# Nanobody design against the Rosistilla BON domain protein

Target sequence: MITETFATQIDNEPLQIRVDSVIRQHPHLRGMGIRPHAEGQNVVLSGTVRSYFIKQMAQEAVRSVPGADRVDNQIEVHW

Starting nanobody, numbered sequentially along the chain: QVKLQQSGGGLVQPGGSLRLSCAASESILGIYTNGWYRQAPGNQRELVATIFSSGIILYADSVKGRFTISRDNAKNTVYLQMNNLEPGDTAVYYCNLLQLISHINLQSYWGQGTQVTVSS

Here is the predicted structure of the unmutated complex.
């Protein structure tokens, strides 16, 4: 018997709250001006960071959140 | 309550190798990220290597090509293989686990630290 997780049926408001929380709590992402935006099961990441390391880290942190099926990483890297 | 027990480390000559281990006290369920950090006297703790739940690995530029992070989920253990060690690698090394709890909260756990000393 296979049970779908509740996270795959969560609307945008709960997903938005969850991705915001993860970014605010993340030791390497908090305070970096990274802004997630959830639409359905998609999360768009925006903001400006100083390294590809942080850009990649943001993507993987958000991909860890249940219900985030696609991550569109639009974070700009400016030295 | 997860506890991280580190092992490995010690004194080694330049060019040598060490393998650090970090074992979790219990099976880790859910989504998690492991990292290795180091702190030399007078410096801030810095991230050296991280392996995400996705399997993506990131390294600090200073250790890229010399250090390898790996994870054995069956043993709840993460490793840091350090090759071609240099005096600048001398530091206390800490393992870290970052776990997503209840889909919303990040919980961080730290190992006790292990000294790595590289000297001729």
């Amino acid at each position: 018997m296979i049970t779908e997780t509740f996270a795959t049926q969560i609307d945008n408001e709960p997903l938005q709250i969850r991705v915001d929380s993860v970014i605010r709590q993340h030791p390497h992402l908090r305070g970096m001006g990274i802004r997630p935006h959830a639409e359905g099961q998609n999360v768009v990441l925006s903001g400006t960071v100083r390294s590809y390391f942080i850009k990649q880290m943001a993507q993987e942190a958000v991909r860890s959140v249940p219900g985030a099926d696609r991550v569109d990483n639009q974070i700009e890297v400016h030295w | 309550q997860v506890k991280l027990q580190q092992s490995g480390g010690g004194l080694v000559q330049p060019g040598g190798s060490l393998r650090l281990s970090c074992a979790a006290s219990e099976s880790i369920l859910g989504i998690y990220t492991n990292g290795w950090y180091r702190q030399a006297p007078g410096n801030q703790r810095e991230l050296v290597a991280t392996i995400f739940s996705s399997g993506i690995i990131l390294y600090a530029d200073s250790v890229k090509g010399r250090f390898t992070i790996s994870r054995d989920n069956a043993k709840n253990t993460v490793y840091l293989q350090m090759n071609n060690l240099e005096p600048g690698d001398t530091a206390v090394y800490y393992c870290n686990l970052l776990q997503l709890i209840s889909h919303i909260n990040l919980q961080s756990y730290w190992g006790q630290g292990t000294q790595v000393t590289v000297s001729s």

All structures and binding effects here are computed rather than measured, and may be mistaken.

## CDR1 and the CDR3 leucines

Does I31L with L100T impair predicted binding to the target?

Result: Yes, severely. Binder Ile31 has no consistent contact, while Leu100 grazes target Val22 and Pro66. The candidate cannot be placed reliably on the target. A smaller, more polar threonine may suit that nonpolar spot poorly, but neither mutation is tested alone.

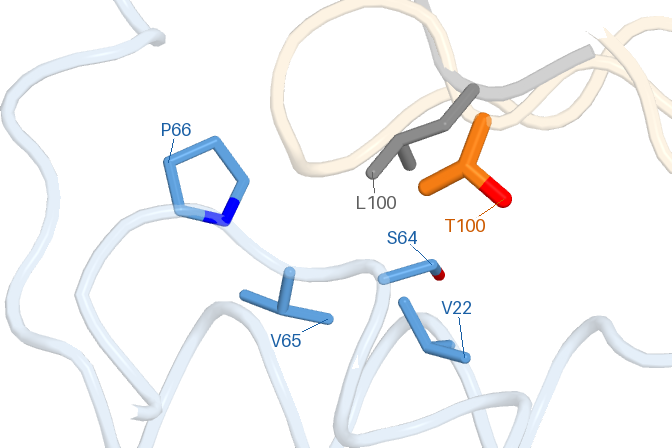
L100T near target Val22, Ser64, Val65 and Pro66, with the old side chain gray, the new one orange and target residues blue. Each close-up shows one of several predicted models, with close polar atoms joined by dashes; the text counts only contacts that most of the models share.

Judge the L98K, L100F candidate: does modelled binding drop?

Result: Yes, it drops sharply. Binder Leu98 rests against target His26 and Pro27 beforehand, and no dependable pose emerges afterward. Lysine may be costly to bury there, or phenylalanine may crowd the spot where binder Leu100 brushes target Val22 and Pro66.

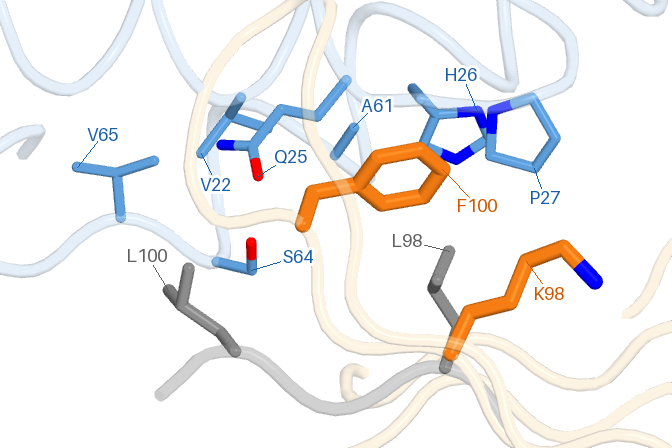
L98K and L100F overlaid on the earlier pose, near target Val22, His26 and Pro27.

## CDR2 and its surroundings

Is I57A a predicted improvement over the working design, still the starting nanobody?

Result: Yes, an improvement, and I57A is carried forward. Neither isoleucine nor alanine here touches the target steadily, and binder Leu106 loses its contact with target Val22. The contacts do not explain the gain.

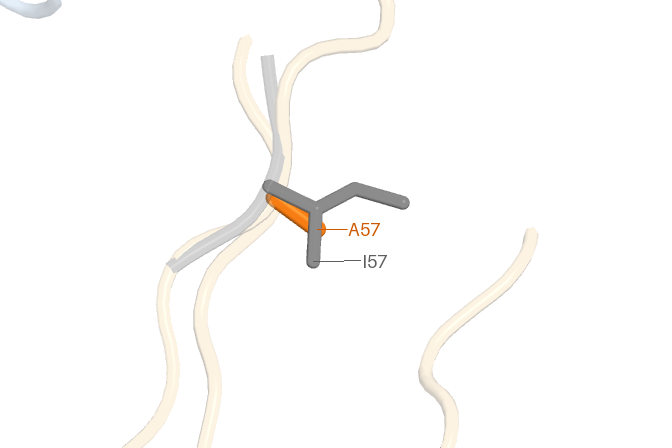
I57A, with the old binder overlaid on the new pose and no target residue close enough to draw.

Is T33S with S54R expected to impair binding?

Result: No, predicted binding improves, and both mutations join the working design. Binder position 33 makes no steady contact either way. Binder Ser54 only skims target Glu60 and Ser64, whereas Arg54 lies against target Arg63. Packing between the long side chains may outweigh their like charges, though T33S could also contribute.

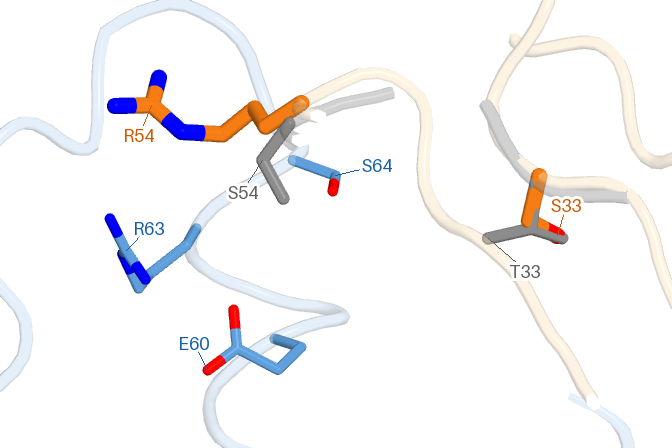
S54R and T33S, with target Glu60, Arg63 and Ser64.

## CDR3 beside target Gln25

Judge the L106R candidate: does predicted binding drop?

Result: Yes, steeply. Binder Leu106 nestles against target Gln25 and His26 and makes a backbone hydrogen bond to Gln25. With arginine, the binder's placement becomes uncertain. This single mutation suggests that the site takes a compact hydrophobic side chain more readily than a long, charged one.

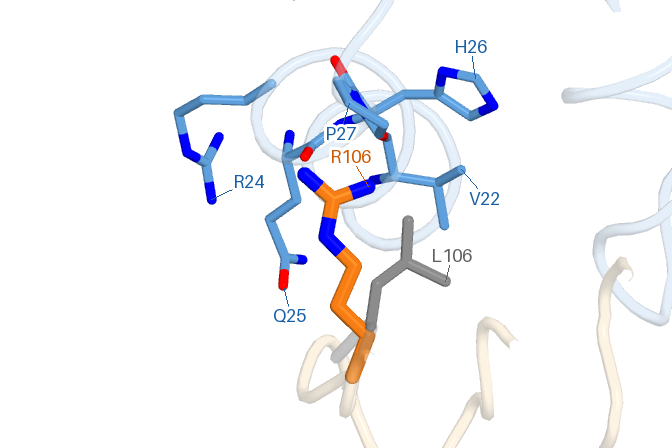
L106R overlaid on the earlier pose, near target Gln25, His26 and Pro27.

Is L100T with N105H a computed improvement over the working design?

Result: No, it is a large step backward. Binder Leu100 lightly touches target Val22, Ser64 and Pro66, while Thr100 holds no steady contact. Binder Asn105 grazes target Ser21 and Gln25, and His105 only Gln25. Both candidates containing L100T fare badly, which casts suspicion on threonine without isolating it.

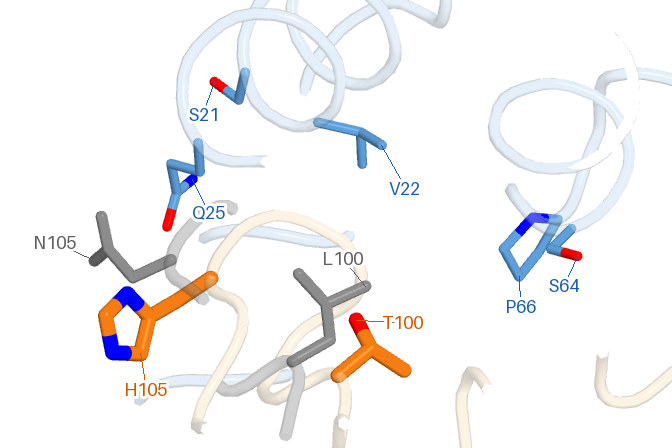
L100T and N105H, with target Ser21, Val22, Gln25, Ser64 and Pro66.

## Along the target's helices

Does I56V impair modelled binding?

Result: No, it is left about the same, and the working design keeps Ile56. Both side chains lean on target Glu60. Both are branched and hydrophobic, so isoleucine's extra carbon seems dispensable.

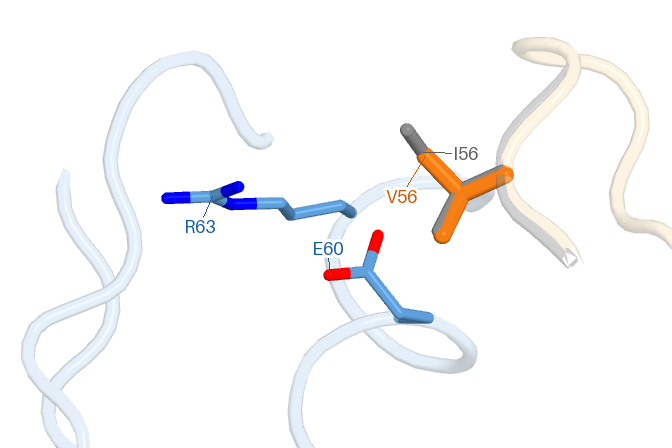
I56V beside target Glu60 and Arg63.

Judge the R54W, I104V candidate: does computed binding drop?

Result: Yes, by a wide margin. Binder Trp54 trades the contact with target Arg63 for packing against Glu60 and Ser64 and a hydrogen bond to Glu60. Binder Val104 keeps target Arg18 and the backbone bond to Gln25, but loses Glu13 and Ser21. Binder Tyr32 also parts from target Val22. These losses may outweigh the new contacts, with either mutation potentially responsible.

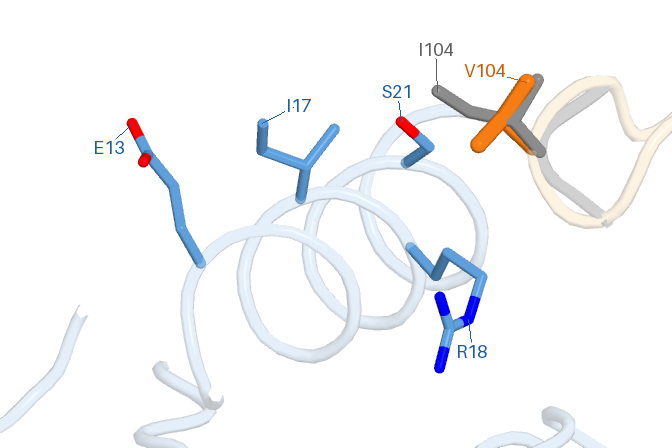
I104V beside target Glu13, Ile17, Arg18 and Ser21.

Is Y32I with I56V predicted to improve on the working design?

Result: Yes, and both are carried forward. Binder Val56 still meets target Glu60 and is neutral alone, so Y32I probably supplies the gain. Binder Tyr32 touches target Val22, His26, Ala61 and Ser64, hydrogen bonding to the Ala61 backbone. Ile32 gives up that bond and His26, but adds target Val65 and a backbone hydrogen bond to Ser64.

The smaller hydrophobic side chain may let CDR2 settle differently: binder Ser53 gains hydrogen bonds to target Ser64, and binder Arg54 bonds to the backbone of target Ala68. Meanwhile, binder Thr50, His103 and Ile104 lose packing with target Met57, Pro66 and Glu13, respectively.

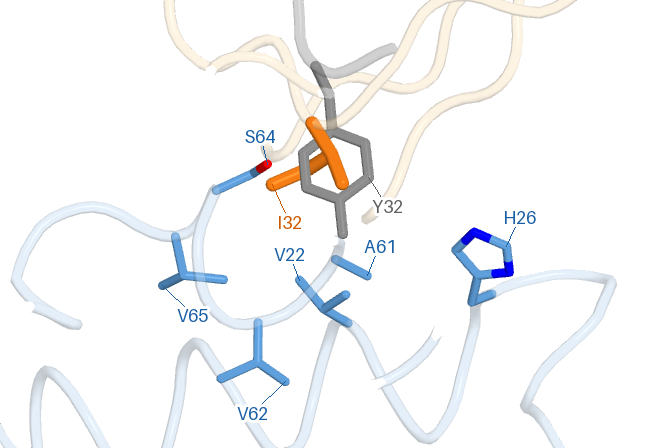
Y32I among target Val22, His26, Ala61, Ser64 and Val65.

## Around target Met57, Phe53 and His26

Does F52L with L98V impair predicted binding?

Result: Yes, greatly. Binder Phe52 covers target Met57, Glu60 and Ala61, and binder Leu98 meets target His26 and Pro27. The candidate has no trustworthy pose. Both replacements are hydrophobic but smaller, so either may leave a gap.

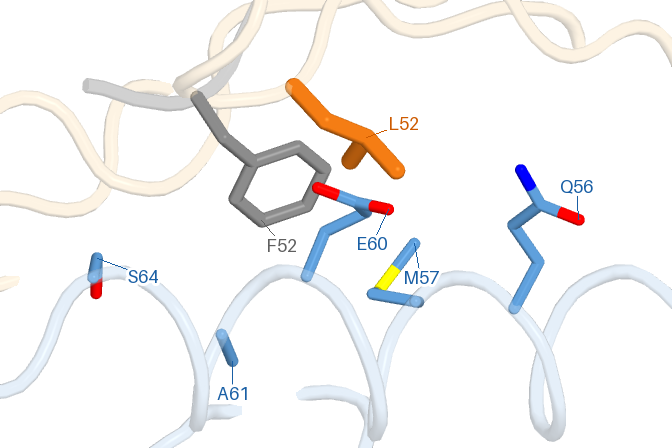
F52L near target Met57, Glu60 and Ala61.

Judge the T50I, Y59W candidate: does expected binding drop?

Result: No, it holds steady, and neither mutation is kept. Binder Ile50 sits against target Met57, which Thr50 only brushes, while binder position 59 grazes target Phe53 with either ring. The added hydrophobic contact brings no evident net benefit.

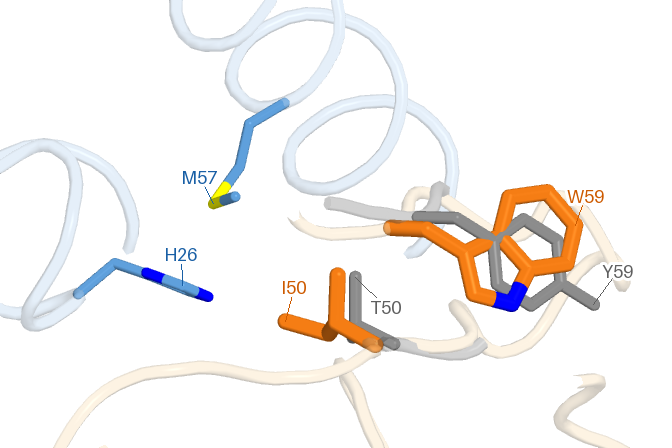
T50I and Y59W, with target His26 and Met57.

Is Y59L with L106Y a modelled improvement over the working design?

Result: No, it is a step backward. Binder position 59 still just skims target Phe53. Binder Tyr106 keeps its hold on target Gln25 but exchanges His26 for Ser21 and Val22. Binder Leu47, Ala60 and Ile104 gain packing, yet Ile32 loses target Val22, Ala61 and its backbone bond to Ser64. The bulky tyrosine may displace Ile32, though Y59L cannot be excluded.

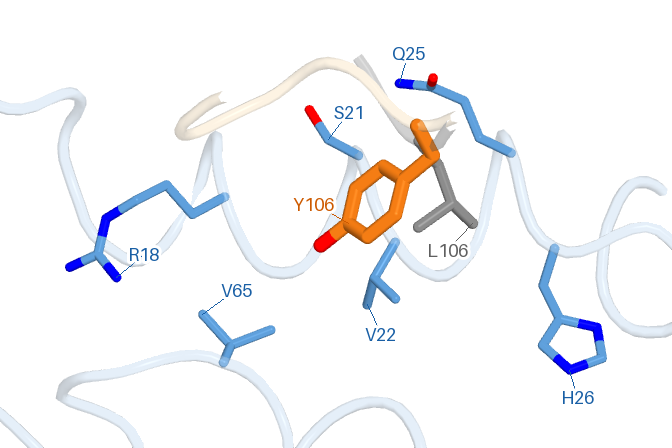
L106Y near target Ser21, Val22, Gln25 and His26.

## Around target Arg63 and Ser64

Does S53A with V56I impair computed binding?

Result: No, it stays essentially intact, and the working design is unchanged. Binder Ala53 replaces serine's side-chain hydrogen bond to target Ser64 with packing and retains the backbone bond, so the hydroxyl appears optional. Binder position 56 meets target Glu60 either way.

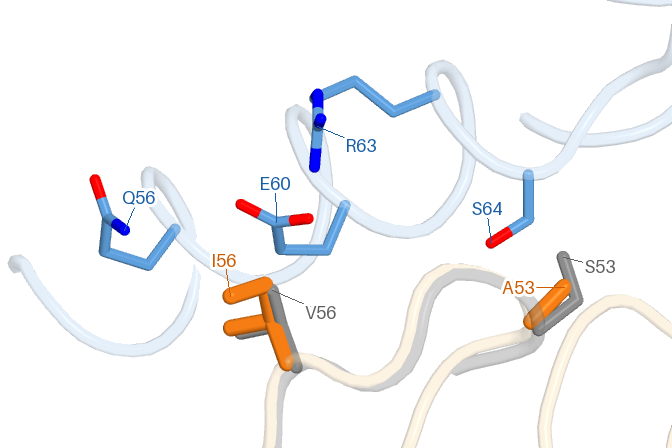
S53A and V56I, with target Gln56, Glu60, Arg63 and Ser64.

Judge the I31T candidate: does predicted binding drop?

Result: No, it stays level, and Ile31 remains. Either residue makes only glancing contact with target Ser64, suggesting a tolerant edge position. Binder Leu98 loses its packing against target Pro27 without apparent cost.

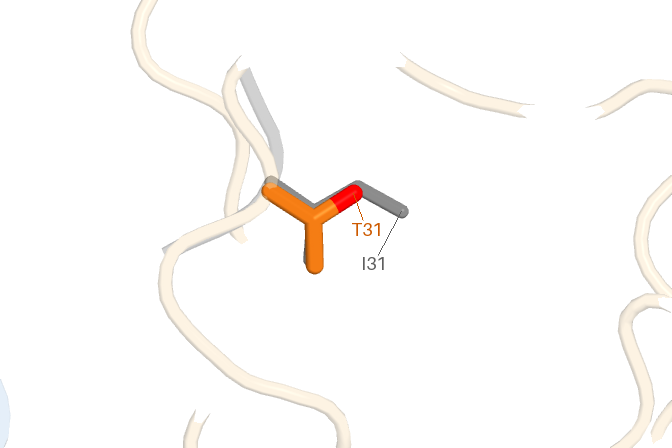
I31T, with no target residue near enough to draw.

Is I32R with T50R expected to improve on the working design?

Result: No, predicted binding is far worse. Neither arginine holds a steady contact, so binder position 32 loses target Val22, Ala61, Ser64 and Val65, and position 50 its light touch on target Met57. The backbone bond from binder Ser53 to target Ser64 also goes, as does the bond from binder Arg54 to target Ala68. Charge probably suits this largely nonpolar surface poorly, though the two mutations cannot be separated.

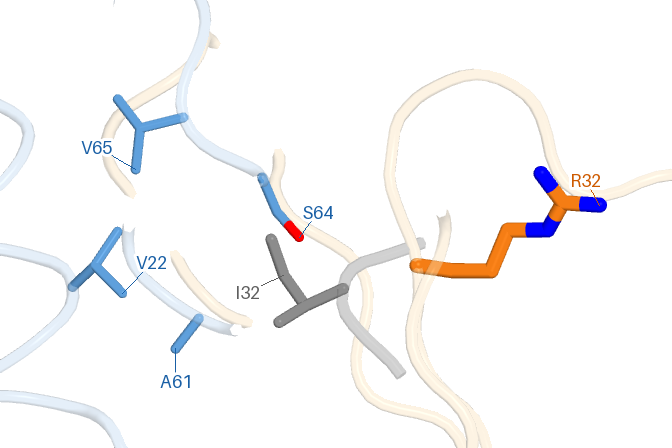
I32R, with target Val22, Ala61, Ser64 and Val65.

Does R54Y with L98K impair modelled binding?

Result: Yes, heavily, and the binder adopts a different pose. Binder position 54 leaves target Arg63 and Ala68 for Val22, His26, Pro27 and Ala61. Binder position 98 leaves target His26 and Pro27 and merely brushes Ser64. Both candidates with L98K fare badly, making lysine a plausible but unproven cause.

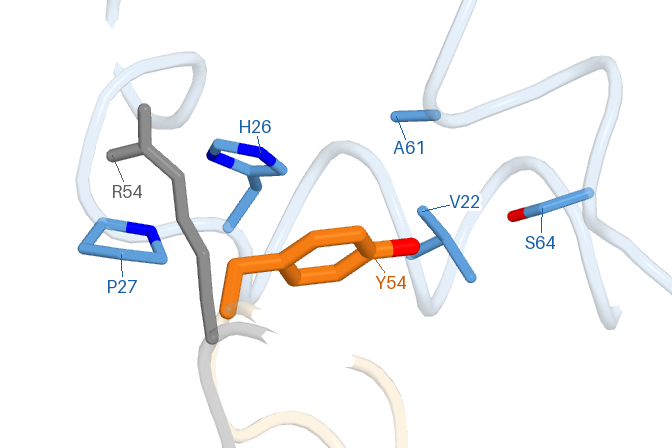
R54Y, with the old binder overlaid on the new pose, near target Val22, His26, Pro27 and Ala61.

## The whole interface

The best design carries Y32I, T33S, S54R, I56V and I57A. It is predicted to bind far better than the starting nanobody, and its interface is modelled with confidence.

Final sequence: QVKLQQSGGGLVQPGGSLRLSCAASESILGIISNGWYRQAPGNQRELVATIFSRGVALYADSVKGRFTISRDNAKNTVYLQMNNLEPGDTAVYYCNLLQLISHINLQSYWGQGTQVTVSS

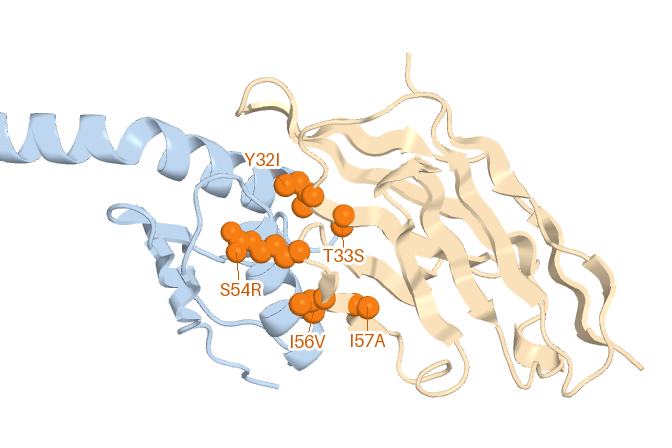
The final complex, with the target pale blue, the binder pale orange and side chains that differ from the start as orange spheres.

The predictions favor hydrophobic side chains of well-matched size. Binder position 32 prefers isoleucine to tyrosine against target Val22, Ala61 and Val65, and position 106 prefers leucine beside target Gln25 and His26. Paired mutations suggest keeping binder Phe52 over target Met57, Leu98 against target His26 and Pro27, and Leu100 against target Arg18 and Val22.

Hydrogen bonds complement this packing in the model. The backbones of binder Ile104 and Leu106 hold target Gln25, those of binder Ile32 and Ser53 hold target Ser64, and binder Arg54 reaches the target backbone at Arg63 and Ala68. Binder Tyr37, Leu47 and Leu58 cover the area around target His28 and Phe53, although no mutation tests them.

Modest changes appear tolerated at binder positions 31, 50, 53, 56 and 59. The predictions favor avoiding arginine at 106 and, less certainly, positive charge at 32, 50 or 98, an aromatic ring at 54 or 106, and smaller side chains at 52, 98, 100 or 104.